# Side-chain replacements in a minibinder for a Phocaeicola lipoprotein

The target is a BF3164 family lipoprotein, or possibly one domain of it, from an uncultured Phocaeicola species.

Target sequence: GFWKKRYAWMNLQKSDELIEFGEFPDFWEAEKDIPHLSKAMFHQCHFAVNPQKHLFASCSYFVLEIYEYDPMGKRCPTLKFKKQLGKYKYKFSTDEHVVFAKMKEGCDPVSVDIVGTENHIYLLTQDSEQRKQRNILVLDWEGNPVKLLETGQRLMCFAVDEENQMGYGIIQDPEDKLVSFKYNL

Starting minibinder, 70 residues: GEKRFEIEPQGKQYVATVRYSDGDEPVIAIIAPPDDDNLVVQLVAPQELSDARRKEIRLDVIEAFLESLQ

Structure prediction before any mutation:
Amino acid sequence: GFWKKRYAWMNLQKSDELIEFGEFPDFWEAEKDIPHLSKAMFHQCHFAVNPQKHLFASCSYFVLEIYEYDPMGKRCPTLKFKKQLGKYKYKFSTDEHVVFAKMKEGCDPVSVDIVGTENHIYLLTQDSEQRKQRNILVLDWEGNPVKLLETGQRLMCFAVDEENQMGYGIIQDPEDKLVSFKYNL
Amino acid sequence: GEKRFEIEPQGKQYVATVRYSDGDEPVIAIIAPPDDDNLVVQLVAPQELSDARRKEIRLDVIEAFLESLQ
Repeated sequence: GFWKKRYAWMNLQKSDELIEFGEFPDFWEAEKDIPHLSKAMFHQCHFAVNPQKHLFASCSYFVLEIYEYDPMGKRCPTLKFKKQLGKYKYKFSTDEHVVFAKMKEGCDPVSVDIVGTENHIYLLTQDSEQRKQRNILVLDWEGNPVKLLETGQRLMCFAVDEENQMGYGIIQDPEDKLVSFKYNL
Repeated sequence: GEKRFEIEPQGKQYVATVRYSDGDEPVIAIIAPPDDDNLVVQLVAPQELSDARRKEIRLDVIEAFLESLQ
């Protein structure tokens, strides 16, 4: 492969084989002219994995995708779910073949982190109009919403202990501080 | 050219920065191992890469990930 798709799949037992897959969002006509690898600067993702179901999720600021993968590593992962969570507005510039992007005024990321367990996806979201706190949208691995957890805090990152239904996160107040919260699904 | 890897864990994924001595901008790889045998990778490059560099990066990603396990 030549890195012309959004993702690549590699099997460590067959390190000379590369499977390319996935598409970048094209929210604006101008994005069609941006090189594929440079598009990732605007659509950097976070991954969540589910080895029990052979699934992984990819979340960028405005798009959630769930893929099924071949545990033998021989077949291309298959897109099972895709949802656009919002619409990104940004400005592209090019300086000596280097592509830059800046968010336009009034455009905020909708999702900022993702955590996966065997049974659920936890998506850290923020309301673009308030920015005071970040809620956690819980989905199953088919992409169906399960619950919205209102944390009351602006988490920078988080983790969950699903068995005990406890969440843990970092906030800045004004320095980094570990917080915990109990939740119910 | 001479290559340098910087790799940092980030939850269940790794972020590897691959730097080149020839003045090219760094390439970033976002790497997740869904299980012990497989990797999914998103590659981020601020500029176009030559075909030779694209072929070379595959091995760089594998090397960076294997080093992160030590």

The site centres on target strands bearing Ala8, Trp9, Met10, Phe47 and Tyr69, with neighbouring loops and helical residues such as Leu37. Nothing here is measured: all structures and binding effects are computed predictions.

Each mutant carries one replacement in the reference, meaning the best design up to that point.

## 1. Binder Ala45

Ala45, in a loop, rests against target Leu37 and forms backbone hydrogen bonds with Leu37 and Ser38. Would you label p.Ala45Gln a gain, a loss or neutral for binding?

A predicted loss. Glutamine still touches Leu37, but the hydrogen bonds disappear and nearby strand packing thins. A new salt bridge from binder Arg58 to target Glu20 apparently cannot make up for this.

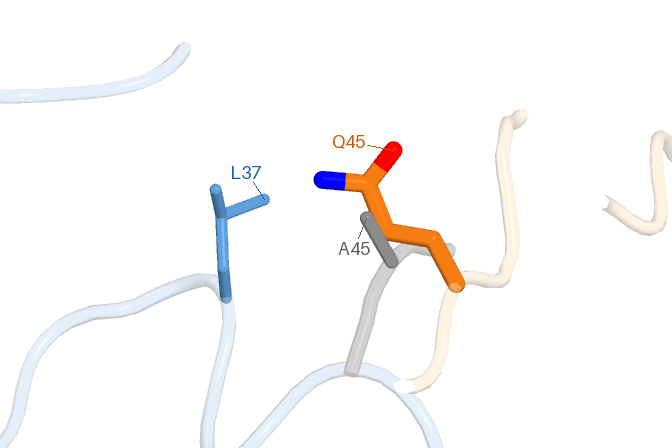
The p.Ala45Gln replacement beside target Leu37, with the old side chain gray, the new one orange and target residues blue. Here and below, any dashes link polar atoms that lie close in one sampled model; the text goes by what most predictions agree on, which may be fewer bonds.

## 2. Binder Val41

Val41, in the fourth strand, pairs its backbone with target Ala8 and contacts Trp3 and Met10. Is p.Val41Arg a better binder than the reference?

No, it is predicted to be far poorer, and no reliable pose emerges. A long, charged side chain probably cannot fit these nonpolar surroundings without disturbing the strand pairing.

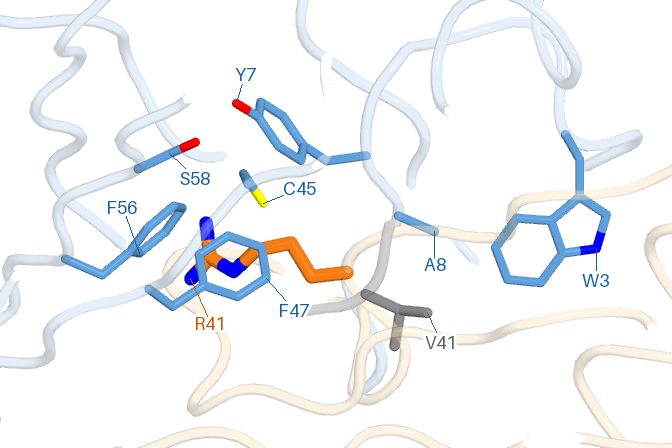
The p.Val41Arg mutant overlaid on the reference pose, near target Trp3, Tyr7, Ala8 and Phe47.

## 3. Binder Gln10

Gln10, in the first strand, only grazes target His46. Is p.Gln10Ile deleterious to binding?

No, it is predicted to be about neutral, and the reference stays. Isoleucine makes no lasting target contact, so this peripheral position seems to contribute little with either residue.

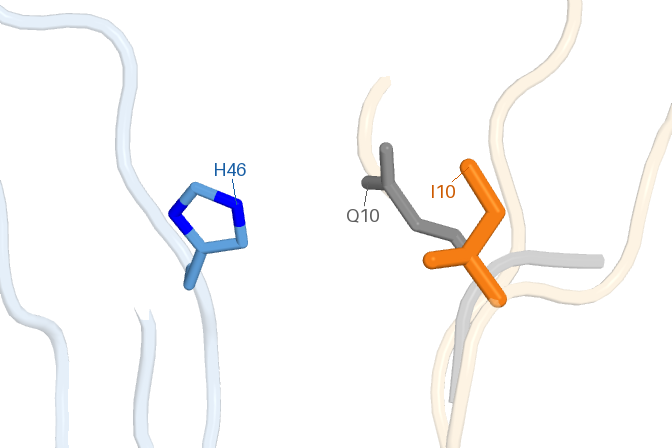
The p.Gln10Ile replacement near target His46.

## 4. Binder Ile30

Ile30, in the third strand, lies against target Gln44 and Phe47. Briefly, what does p.Ile30Gly do to binding?

It impairs predicted binding. Glycine hardly reaches Phe47 and loses Gln44. Removing the side chain likely uncovers the aromatic ring, and may also loosen the binder's strand.

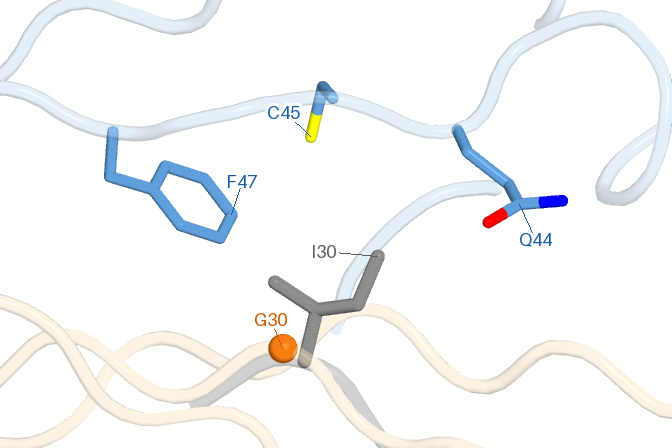
The p.Ile30Gly replacement beside target Gln44, Cys45 and Phe47.

## 5. Binder Asp51

Asp51, in the helix, has no persistent target contact. Suppose p.Asp51Tyr is introduced: what happens to binding?

It is expected to weaken. Tyrosine just brushes target Gly1, while binder Leu43 and Ala45 lose target Leu37, and binder Arg54 loses its backbone hydrogen bond to target Trp3. The effect looks indirect, and the contacts do not reveal its cause.

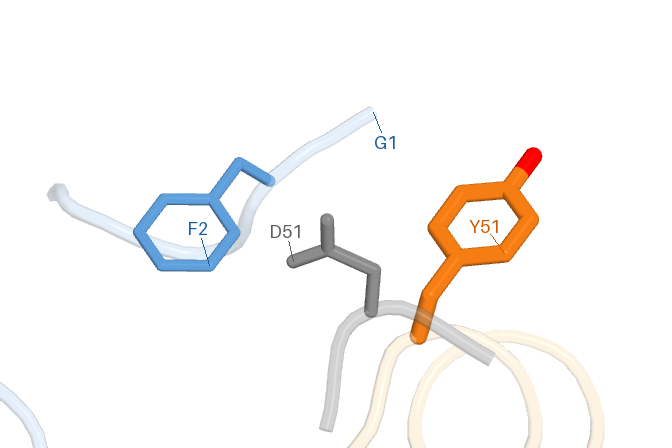
The p.Asp51Tyr replacement near target Gly1 and Phe2.

## 6. Binder Pro34

Pro34, in a loop, nestles against target Trp9, Val49 and Tyr69. Does p.Pro34Lys count as a gain, a loss or neutral?

A large predicted loss, with no trustworthy placement of the binder. Proline offers a compact, rigid, nonpolar ring that suits aromatic neighbours. Lysine probably loosens the loop while pushing a charge into a hydrophobic patch.

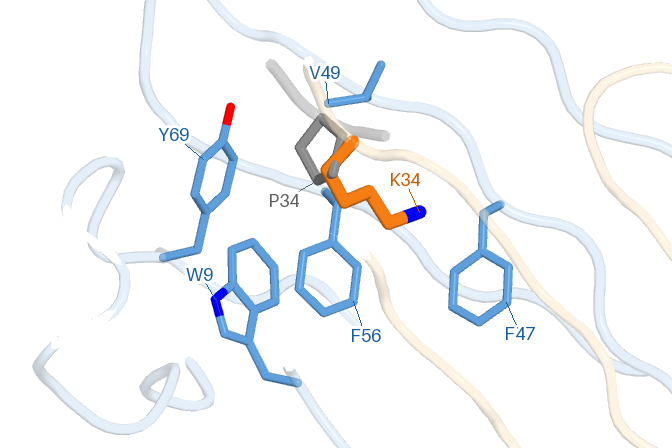
The p.Pro34Lys replacement among target Trp9, Phe47, Val49, Phe56 and Tyr69.

## 7. Binder Leu49

Leu49, in the loop before the helix, leans on target Leu37. Does p.Leu49Arg make a better binder than the reference?

No, a poorer one in the prediction. Arginine finds no stable partner on the target, and binder Leu43 and Ala45 also let go of Leu37. The charge plausibly breaks up a small hydrophobic cluster.

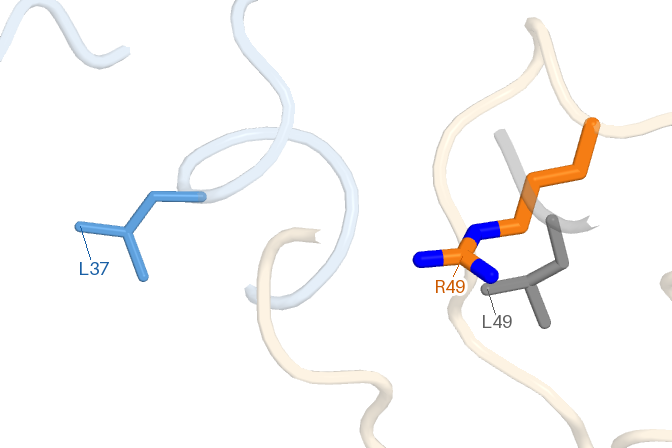
The p.Leu49Arg replacement near target Leu37.

## 8. Binder Gln13

Binder Gln13, in the second strand, touches target His46 and hydrogen-bonds to the backbone of Phe47. Does p.Gln13Met harm binding?

No, predicted binding is about level, so glutamine is kept. Methionine gives up the hydrogen bond but lies against both His46 and Phe47. The added nonpolar contact may offset the lost polar one.

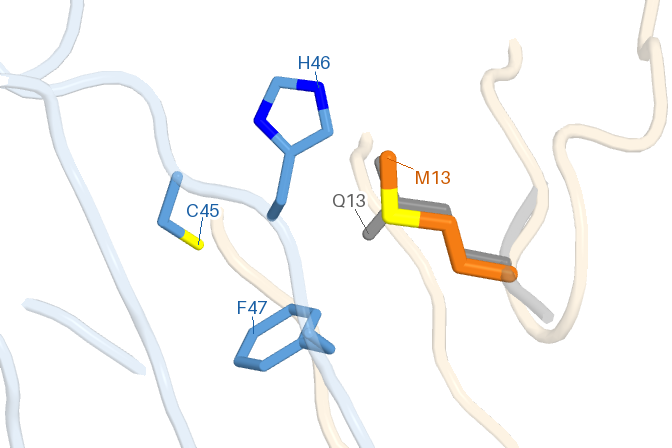
The p.Gln13Met replacement beside target Cys45, His46 and Phe47.

## 9. Binder Ala45

Ala45 still has its packing on target Leu37 and its backbone bonds to Leu37 and Ser38. In short, how does p.Ala45Glu affect binding?

It improves predicted binding, and this mutant becomes the reference. Glutamate gives up alanine's contacts and forms a salt bridge with target Lys4. Binder Val41 and Leu43 leave target Trp3, while binder Arg58 gains a hydrogen bond to the backbone of target Lys5. Glutamine is similar in size and also lost the original bonds, so the negative charge is the likely advantage.

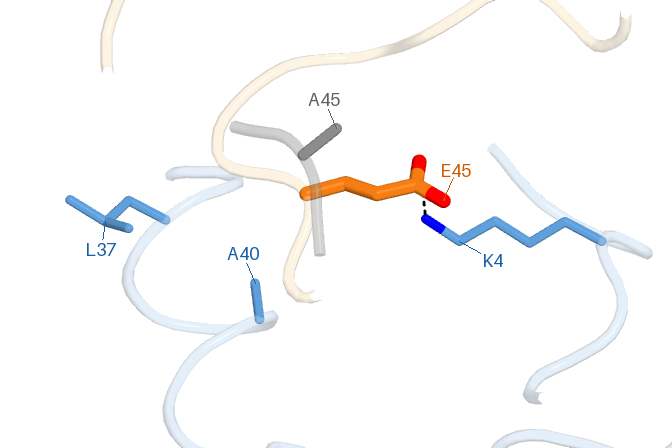
The p.Ala45Glu replacement with target Lys4, Leu37 and Ala40.

## 10. Binder Asn38

Asn38, in the fourth strand, sits against target Trp9 and Tyr69 and hydrogen-bonds to Asn11 and the backbone of Pro71. If p.Asn38Gln is introduced, what becomes of binding?

It is predicted to weaken sharply. Glutamine keeps the aromatic contacts and the Pro71 bond but misses Asn11. One extra methylene seems to leave the amide unable to serve both partners.

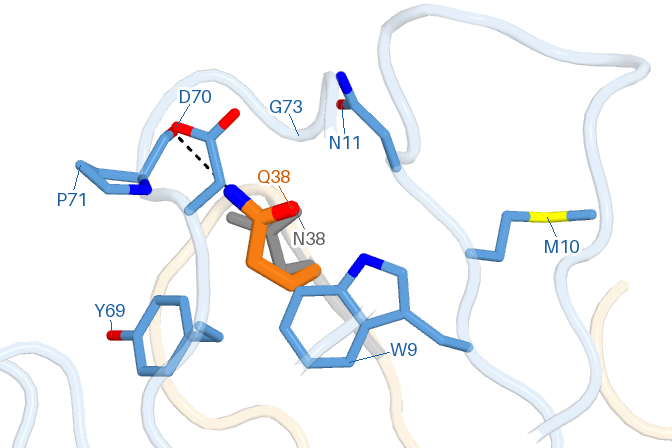
The p.Asn38Gln replacement among target Trp9, Asn11, Tyr69 and Pro71.

## 11. Binder Pro46

Pro46, in a loop, only skims target His36 and Leu37. Is p.Pro46Val a gain, a loss or neutral?

A large computed loss. Valine still brushes Leu37. Nearby, binder Glu45 gains a hydrogen bond to target His36, and binder Val44 loses target Ala40. These shifts hardly explain so large an effect; proline may be holding the loop in shape.

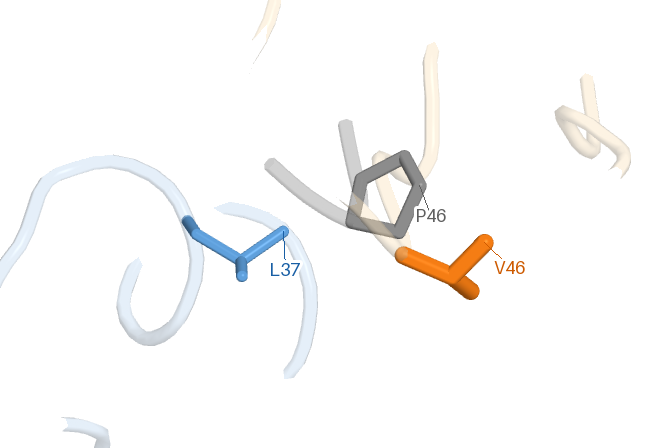
The p.Pro46Val replacement near target Leu37.

## 12. Binder Asp35

Asp35, in a loop, both touches and hydrogen-bonds to target Tyr69. Would p.Asp35Glu outdo the reference as a binder?

No, it is predicted to be much poorer. Glutamate leaves Tyr69 for target Val49 and Pro51, and binder Pro34 loses its packing on target Trp9, Val49 and Tyr69. The charge is unchanged, so the extra length probably displaces the loop.

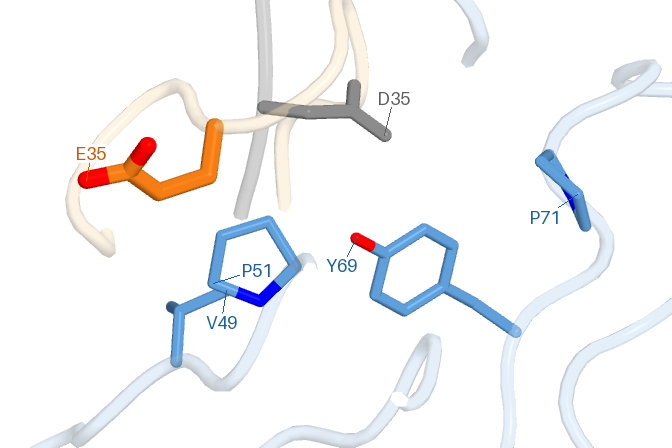
The p.Asp35Glu replacement near target Val49, Pro51, Tyr69 and Pro71.

## 13. Binder Leu39

Leu39, in the fourth strand, pairs its backbone with target Met10 and, in the starting design, contacts Leu12. Is p.Leu39Asp detrimental to binding?

Yes, severely so in the prediction, which yields no dependable pose. Aspartate is a poor strand former and brings a charge beside nonpolar residues, either of which could undo the pairing.

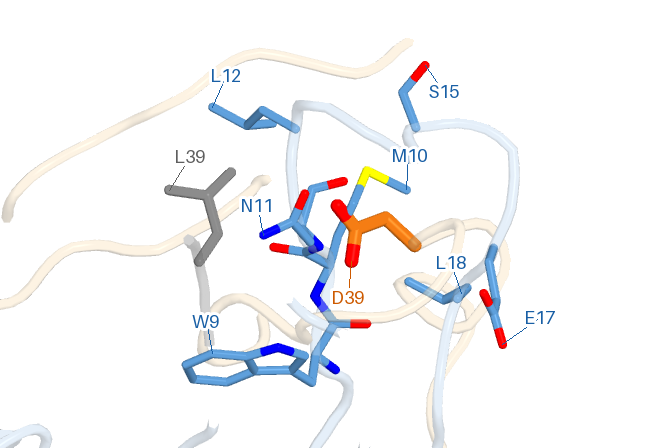
The p.Leu39Asp mutant overlaid on the reference pose, near target Trp9, Met10, Asn11 and Leu12.

## 14. Binder Ile30

In the reference carrying Glu45, Ile30 still covers target Gln44 and Phe47. What does p.Ile30Gly do to binding here?

It impairs predicted binding, as before. Glycine scarcely meets Phe47, and although binder Gln13 now contacts that ring, this appears to be no substitute for isoleucine.

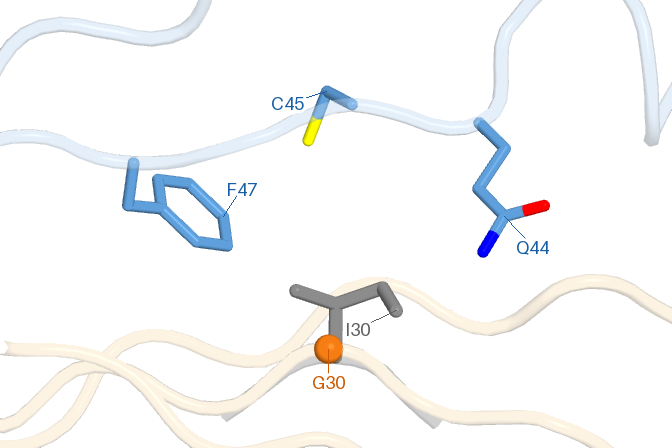
The p.Ile30Gly replacement beside target Gln44, Cys45 and Phe47.

## 15. Binder Pro33

Pro33, in a loop, makes only a glancing contact with target Val49. Suppose it is replaced, giving p.Pro33Leu: how does binding respond?

It is expected to improve, and this mutant becomes the reference. Leucine itself only brushes target Leu12 and Val49. However, the backbone of binder Pro34 gains a hydrogen bond to target Tyr69, and binder Val41 now packs against target Ala8. Removing one of two consecutive prolines may let the loop settle better.

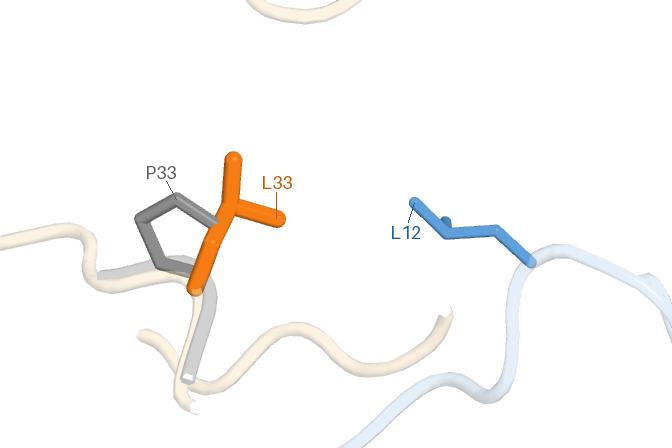
The p.Pro33Leu replacement near target Leu12.

## 16. Binder Leu43

Leu43, in the fourth strand, now just grazes target Arg6. Should p.Leu43Met be labelled a gain, a loss or neutral?

A predicted loss. Methionine lightly touches target Arg6 and Ala40, but the salt bridge from binder Glu45 to target Lys4 disappears, as does the bond from binder Arg58 to target Lys5. Leucine may help position these neighbours better than the more flexible methionine.

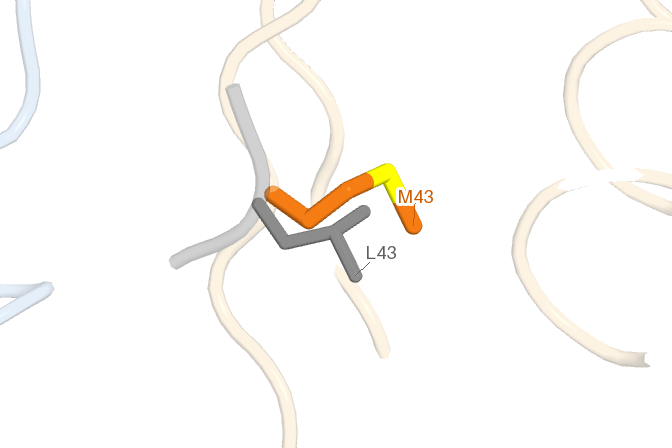
The p.Leu43Met replacement, with no target residue close enough to draw.

## What the predictions favor

The best design overall is p.Pro33Leu/p.Ala45Glu. It has a confidently modelled interface and is predicted to bind far better than the starting design.

Final sequence: GEKRFEIEPQGKQYVATVRYSDGDEPVIAIIALPDDDNLVVQLVEPQELSDARRKEIRLDVIEAFLESLQ

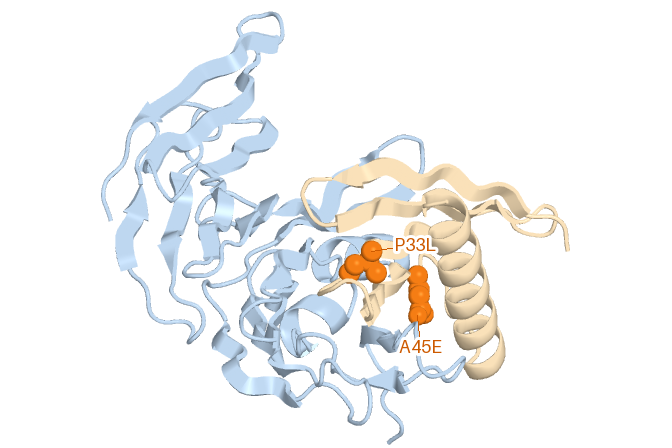
The whole final complex, with the target pale blue, the binder pale orange and the side chains of Leu33 and Glu45 as orange spheres.

The predictions favor a binder strand that pairs with the target backbone at Ala8 and Met10, with nonpolar side chains at binder positions 39 and 41. Between them, Val40, never varied here, contacts target Tyr7, Trp9, Phe21, Phe47 and Phe56. Binder Ile30 adds hydrophobic cover for Phe47, and Pro34 fits against target Trp9, Val49 and Tyr69.

The polar contacts appear to need an exact reach: binder Asp35 for target Tyr69, and binder Asn38 for target Asn11 and Pro71. An acid at binder position 45 suits target Lys4. Away from the main contacts, the models prefer binder Leu33, Leu43, Pro46 and Asp51, perhaps because they shape the backbone, while positions 10 and 13 tolerate the nonpolar replacements tried.

The predictions argue against introducing charge at binder positions 34, 39, 41 or 49, stripping the side chain from position 30, and lengthening Asp35 or Asn38 by even one carbon.